# Shaping a minibinder against TsaE

The target is TsaE, a tRNA threonylcarbamoyladenosine biosynthesis protein from a Myxococcales bacterium.

Target sequence, possibly a single domain: MIGDYTTDSPEATESLACSFADSLSPGSVVALIGELGAGKTCFVRGLARGLDIPESVPVTSPTFAVMNSYLMGRVPLHHFDLYRLSDYDELEAVGFRDFVGGDGIAVVEWADRIQDAMPNEHWQVVITDGLEDNQRVITIGRN

Starting 64-residue minibinder: PLPGAIGYIAQRFLSRDGNALTIRVTRIFESGEEEEIDIDVPDVKDRAAVRAASEEQRRLVYGQ

The two are predicted to dock like this:
């Protein structure tokens, strides 16, 4: 699903992410890039739906929890937010490398917060504002 | 599916004091029941202590 996409609502962003989940497999890693309020958690909610995580399960920002792992879908989903991590020692202590590239799918917000945190090859999803209020431009690529 | 893959969310919270780190693992089950377990890393510069904490955390997240 490499490409540029325009969505006109949170629901459209979720639907795109749901479709993108079909491109992912155990061990896949996604850098999720966007400013605060760009729709990153909305995108993760769509991924969770595409991984058969029930709608009743809340998908929330892990800004205060460093990591939220969801163990009820067709594969584990690990949602990291590196914003609050201080250094590489904390990244190692939380077992980042054991969850990234393992048996699940990892989505990492603020990945550039810690140099060299991401594996050499990973998905990149960039969310930016479009021209209209509810519009987003979503770029899906590989690094 | 993974063995023992049952419905819960596992969260990790960090608390740091100098080189000492505490990792709080909270598991939130579909019932609404919550479990909290603290993993202490006495010194984040001690690679063996960090590795042990990472291994214990992994077991808690996957319910093993």
């Amino acid at each position: 699903m490499i490409g540029d996409y325009t969505t006109d609502s949170p629901e459209a962003t979720e639907s795109l992410a749901c479709s993108f989940a079909d491109s992912l497999s155990p061990g896949s890693v996604v850098a999720l890039i966007g400013e605060l309020g760009a729709g990153k958690t909305c995108f993760v909610r769509g991924l969770a739906r595409g991984l058969d995580i029930p709608e009743s399960v809340p998908v929330t920002s892990p800004t205060f929890a460093v990591m939220n792992s969801y163990l009820m879908g067709r594969v584990p989903l690990h949602h990291f937010d590196l914003y609050r991590l201080s250094d590489y020692d904390e990244l190692e202590a939380v077992g980042f490398r054991d969850f990234v590239g393992g048996d699940g799918i990892a989505v990492v917000e603020w990945a550039d917060r810690i140099q060299d945190a991401m594996p050499n090859e990973h998905w990149q999803v960039v969310i930016t504002d479009g021209l209209e209020d509810n519009q987003r431009v979503i770029t899906i690529g590989r690094n | 599916p993974l063995p023992g893959a049952i419905g819960y969310i596992a969260q990790r919270f960090l608390s740091r004091d100098g080189n000492a780190l505490t990792i709080r693992v909270t598991r939130i089950f579909e019932s609404g029941e919550e479990e909290e377990i603290d993993i202490d890393v006495p010194d984040v510069k001690d690679r063996a202590a960090v590795r042990a904490a990472s291994e214990e955390q992994r077991r808690l997240v996957y319910g093993q």

The site on TsaE combines a strand (V66 to Y70), neighbouring loops, and a largely helical stretch where acidic D87, D89, E90 and D98 mix with nonpolar A93, V94 and F99.

All structures and effects on binding here are computational judgements, not measurements. Each design modifies the best one so far, called the incumbent, and substitutions always belong to the binder.

## G7L, I9S and Y62R

Binder G7 grazes target M72, I9 rests on target V57, P58 and Y70, and Y62 meets target L71, P76, H78 and F99. What happens with leucine, serine and arginine in their places?

The combination is expected to hurt badly. L7 gains packing, but S9 and R62 give up their predecessors' contacts, probably sacrificing too much nonpolar surface.

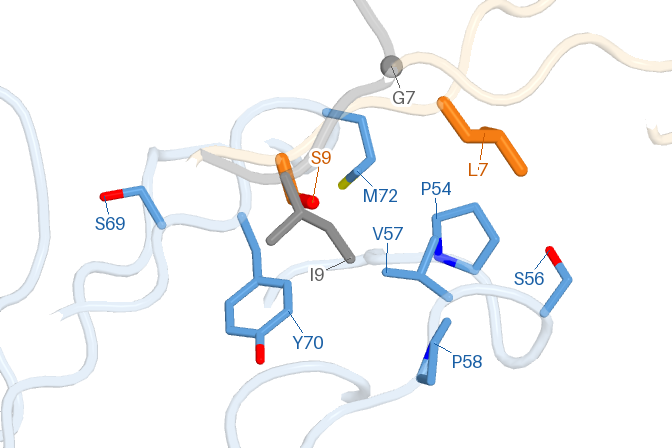
I9S and G7L, with old side chains gray, new ones orange, and target residues, including V57, P58 and Y70, blue. Only one of the repeated predictions is pictured each time, with dashes for its possible hydrogen bonds; only those that persist from model to model count as bonds in the text.

## R12T

On the binder's first strand, R12 pairs with the backbone of target V66 and M67 and hydrogen-bonds to target S69. Can threonine do this job?

It is expected to hurt. T12 keeps the pairing and reaches target V94, but the binder shifts and its R16 leaves target D87, which may contribute.

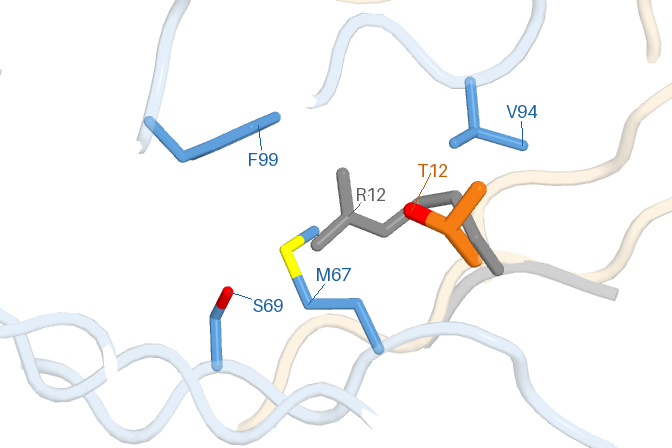
R12T beside target M67, S69 and V94.

## Q11E, R12V and R16Y

Besides R12, this design replaces binder Q11, hydrogen-bonded to target N68, and R16, salt-bridged to target D87 and E90. How does the strand fare?

These substitutions are expected to hurt severely, leaving no reliable placement. Making the binder more negative near an acidic surface is a plausible cause.

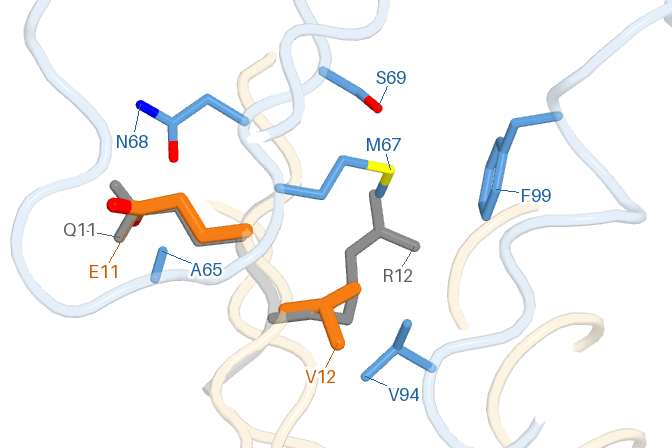
R12V and Q11E near target M67, N68 and S69.

## A10N, L14Y and Y62L

Binder A10 pairs with target S69, L14 lies against target V66 and V94, and Y62 hydrogen-bonds to target H78. What if the first two grow and the third shrinks?

Binding is predicted to suffer greatly. The complex becomes uncertain, so contacts cannot single out a cause.

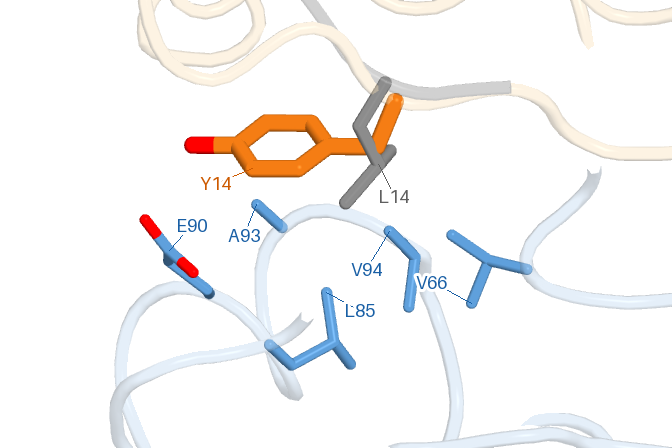
L14Y among target V66, E90 and V94.

## R12Q

Binder R12 also leans on target M67. Does glutamine, long but neutral, suit that spot?

It is expected to hurt a great deal. Q12 retains the pairing and the M67 contact, while the binder moves and its L14 leaves target V66. The contacts do not explain so large a penalty.

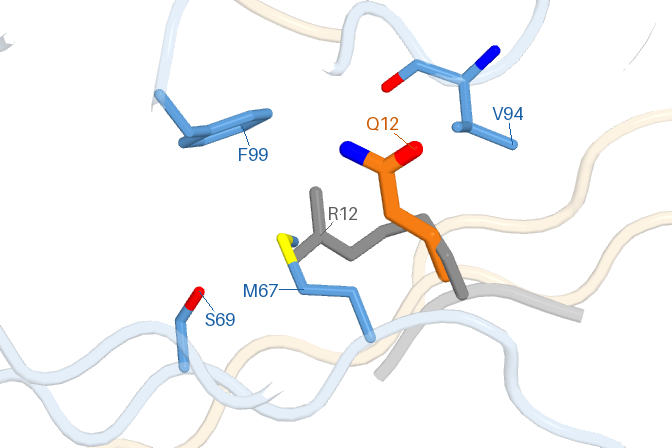
R12Q with target M67, S69 and F99.

## Y8V

Binder Y8, early in the first strand, meets target L71 through packing and a backbone hydrogen bond. What does a smaller valine do?

This is expected to help, and the design becomes the incumbent. V8 keeps both interactions and adds target M72, while binder R12 turns from target S69 toward V94 and F99. Valine's preference for strands may be the advantage.

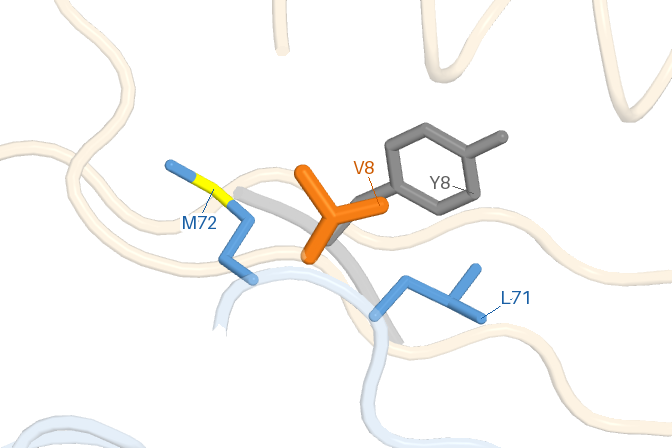
Y8V against target L71 and M72.

## L2S, G7L and I9S

Binder L2 has no lasting partner, G7 skims target V57 and M72, and I9 covers target V57, P58 and Y70. Can nonpolar bulk move from position 9 to 7, with serine at 2?

The exchange is expected to hurt heavily. L7 settles on target P54, V57 and M72, apparently too little compensation for the patch S9 vacates.

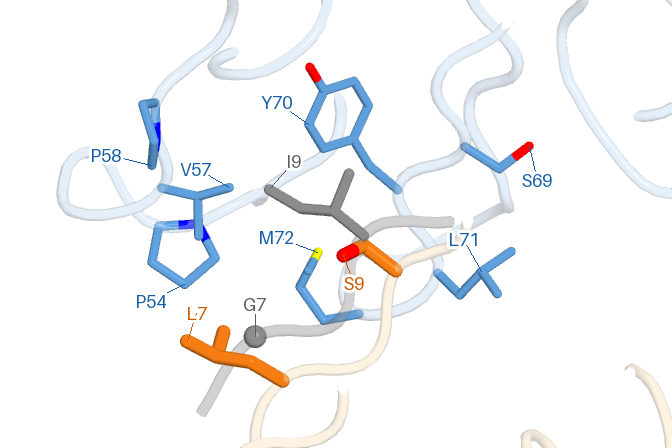
I9S and G7L near target P54, V57 and Y70.

## R12T, S54V and R58K

Binder R12 touches target M67, V94 and F99, whereas S54 and R58 in the binder's helix now lack regular partners. What comes of changing strand and helix together?

The set is expected to help, and all three substitutions join V8 in the incumbent. V54 nestles against target A93, G95 and D98, and K58 lies along target F99 and salt-bridges to D98. Binder R16 also regains its acidic partners. Since R12T alone was unfavorable earlier, the helix probably supplies the gain, though neither helix substitution is isolated.

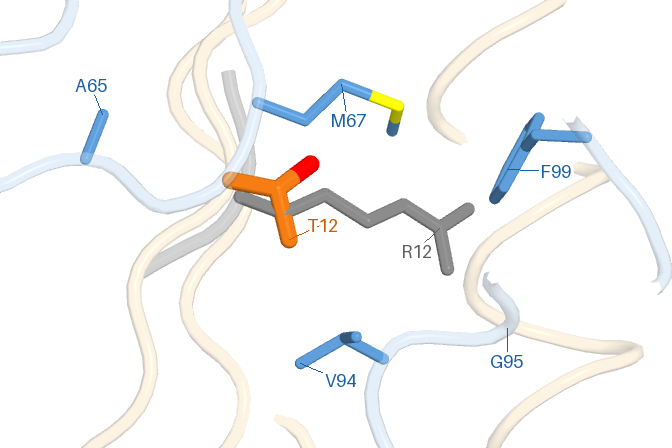
R12T near target M67, V94 and F99.

## G7L, I9S and I37T

Binder G7 now brushes target L71, I9 holds its nonpolar patch, and I37, on the third strand, has no consistent partner. How does this incumbent take leucine, serine and threonine?

They are expected to hurt badly. No dependable arrangement emerges, perhaps for want of isoleucine's packing at position 9.

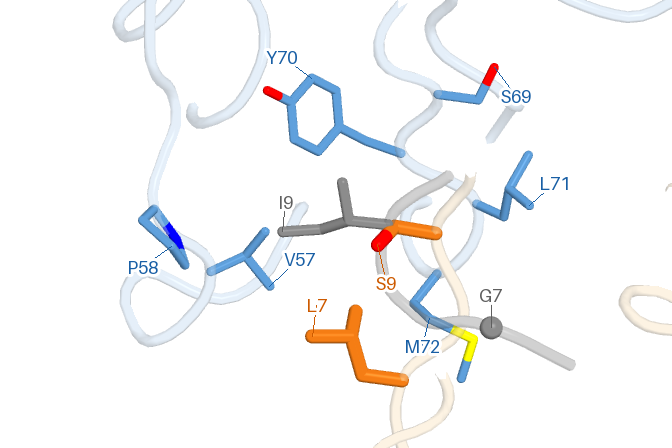
I9S and G7L beside target V57, Y70 and L71.

## I9S, I37T and Q57S

Binder Q57 hydrogen-bonds to the backbone of target V94 and touches target F99. What if it is shortened alongside the same I9 and I37 substitutions?

A steep loss of binding is predicted, and the binder's position is unresolved. Strand and helix may both lose their grip.

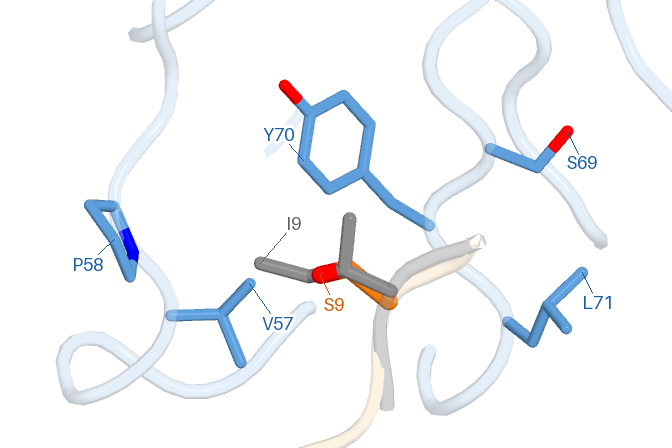
I9S with target V57, P58 and Y70.

## I9S

Binder I9 sits against target V57, P58 and Y70. What does serine do by itself?

Even alone, it is expected to hurt greatly. S9 keeps only target Y70, and the binder shifts. A small polar group seems unable to fill this hydrophobic patch, which could account for much of the earlier losses involving I9S.

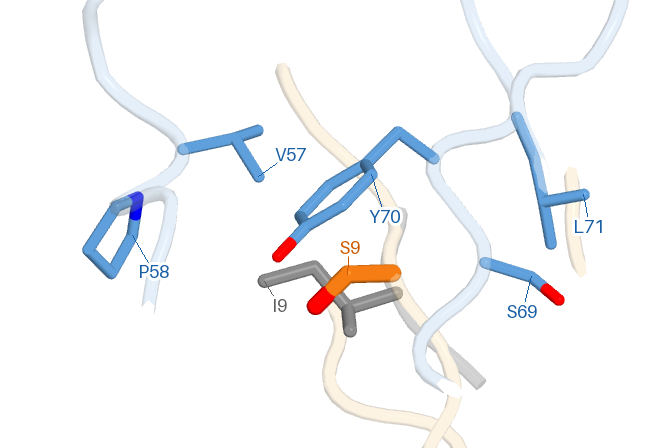
I9S facing target V57, P58 and Y70.

## A48K

A48, in the binder's helix, makes no persistent contact. Does a positive charge there matter?

Predicted binding is essentially unchanged, and the incumbent stays. K48 finds no partner either, presumably remaining in solvent.

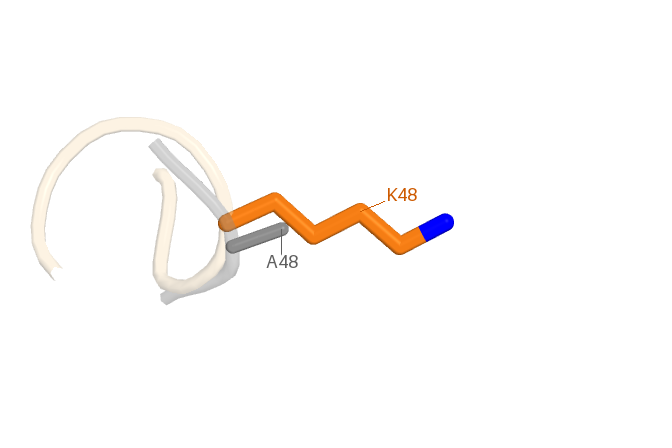
A48K, with no target residue near enough to draw.

## L14F, I23Y and K45G

Binder L14 touches target E90 and V94, I23 touches target A93, and K45 salt-bridges to target D89. What do two rings and a glycine bring?

Together they are expected to hurt severely. F14 adds target L85, but Y23 scarcely reaches A93, and salt bridges from binder positions 45 and 16 are lost. The bulkier rings may displace the binder from the acidic stretch.

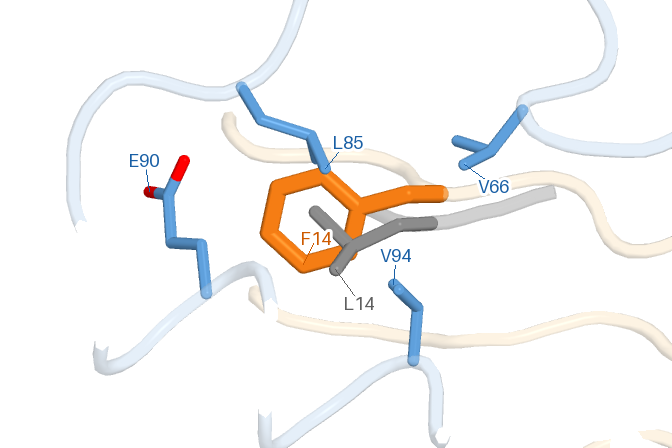
L14F among target L85, E90 and V94.

## Q57S

Binder Q57 reaches from the helix to target V94 and F99. Will a shorter polar side chain serve?

Serine is expected to hurt sharply. S57 merely grazes target L71, and binder R16 loses its salt bridges as the complex rearranges. Glutamine's length is probably needed to reach the target's backbone.

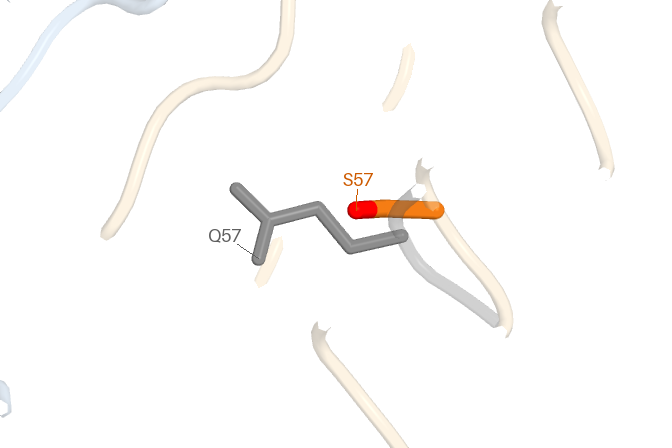
Q57S, with the old binder overlaid on the new pose and no target residue close enough to show.

## I6L, I9E and F13P

Binder I6 skims target L71, I9 occupies its hydrophobic patch, and F13 lies on target F64 and A65. What follows from leucine, glutamate and proline?

This design is expected to hurt binding greatly. The strand pairing slips, with E9 replacing binder A10 opposite target S69, and P13 meeting target V66. Charge likely suits the patch poorly, and proline tends to disrupt strands.

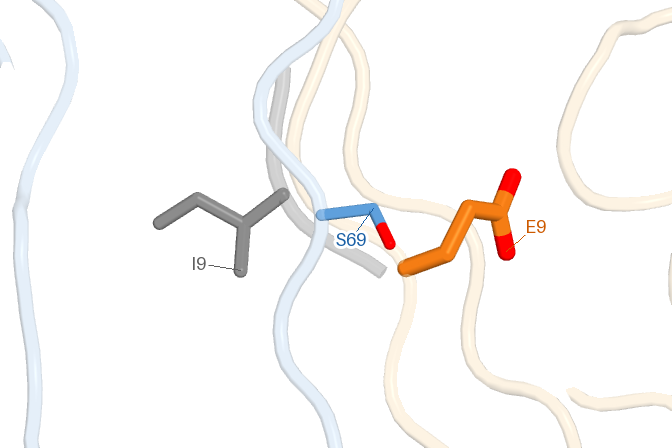
I9E beside target S69, with the old binder overlaid on the new pose.

## F13W, R16K and V54W

Binder F13 contacts target F64 and A65, R16 bridges target D87 and E90, and V54 meets target A93, G95 and D98. How do two tryptophans and a lysine compare?

They are expected to hurt heavily. W13 loses target F64, K16 has no stable partner, and W54 lands on target M67 and F99. Its bulk may lever the binder away from target D89 and A93.

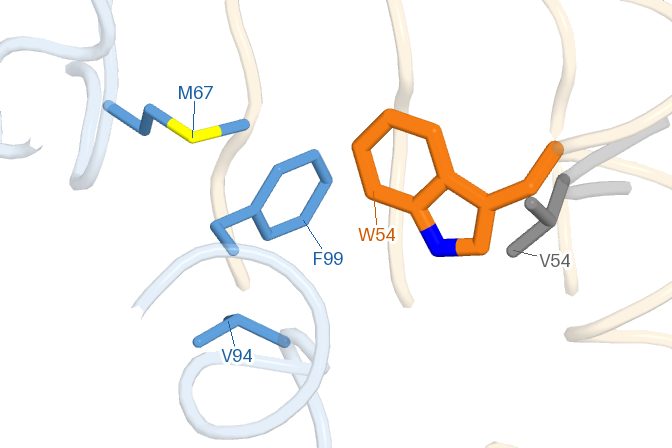
V54W near target M67, V94 and F99, with the old binder overlaid on the new pose.

## V8Y, A10H and K45R

Binder V8 and A10 pair with target L71 and S69, and K45 bridges to target D89. What happens when all three grow?

Predicted binding falls steeply, with no trustworthy complex to inspect. Undoing Y8V plausibly contributes, and histidine may crowd the paired strands.

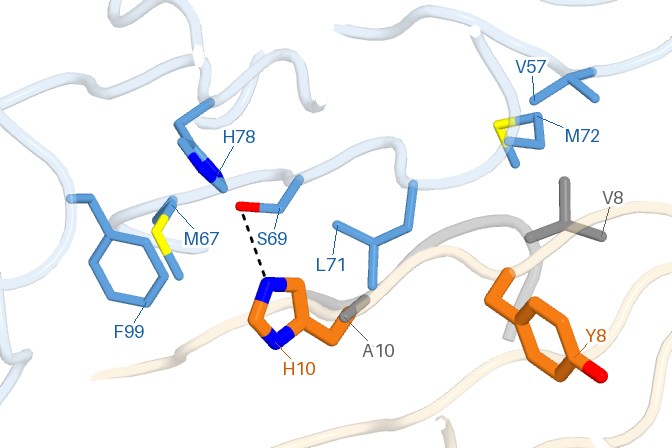
A10H and V8Y near target S69, L71 and M72.

## What TsaE wants from a binder

The best design carries Y8V, R12T, S54V and R58K. It is predicted to bind far better than the start, with a confidently modelled interface.

Final sequence: PLPGAIGVIAQTFLSRDGNALTIRVTRIFESGEEEEIDIDVPDVKDRAAVRAAVEEQKRLVYGQ

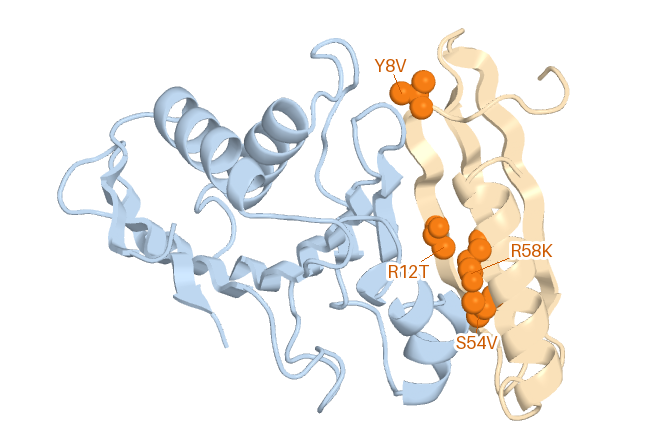
The final complex, with the target pale blue, the binder pale orange, and side chains differing from the start as orange spheres.

The predictions favor a binder strand paired along target V66 to L71, with valine at 8 and hydrophobic isoleucine at 9, and a helix whose Q57 reaches the backbone of target V94. Single substitutions support these three choices.

Evidence from combined substitutions is less direct. It favors small A10, aromatic F13 and Y62, and aliphatic L14, I23 and V54 on the binder, with positive R16, K45 and K58 facing the target's acidic residues. Binder position 12 appears to depend on context, as threonine is accepted alongside valine at 8 and the helix substitutions, while glutamine is disfavored in the starting design.

The predictions argue against serine at 9 or 57 and, more tentatively, against acidic residues or proline in the pairing strand and large rings where compact side chains already fit.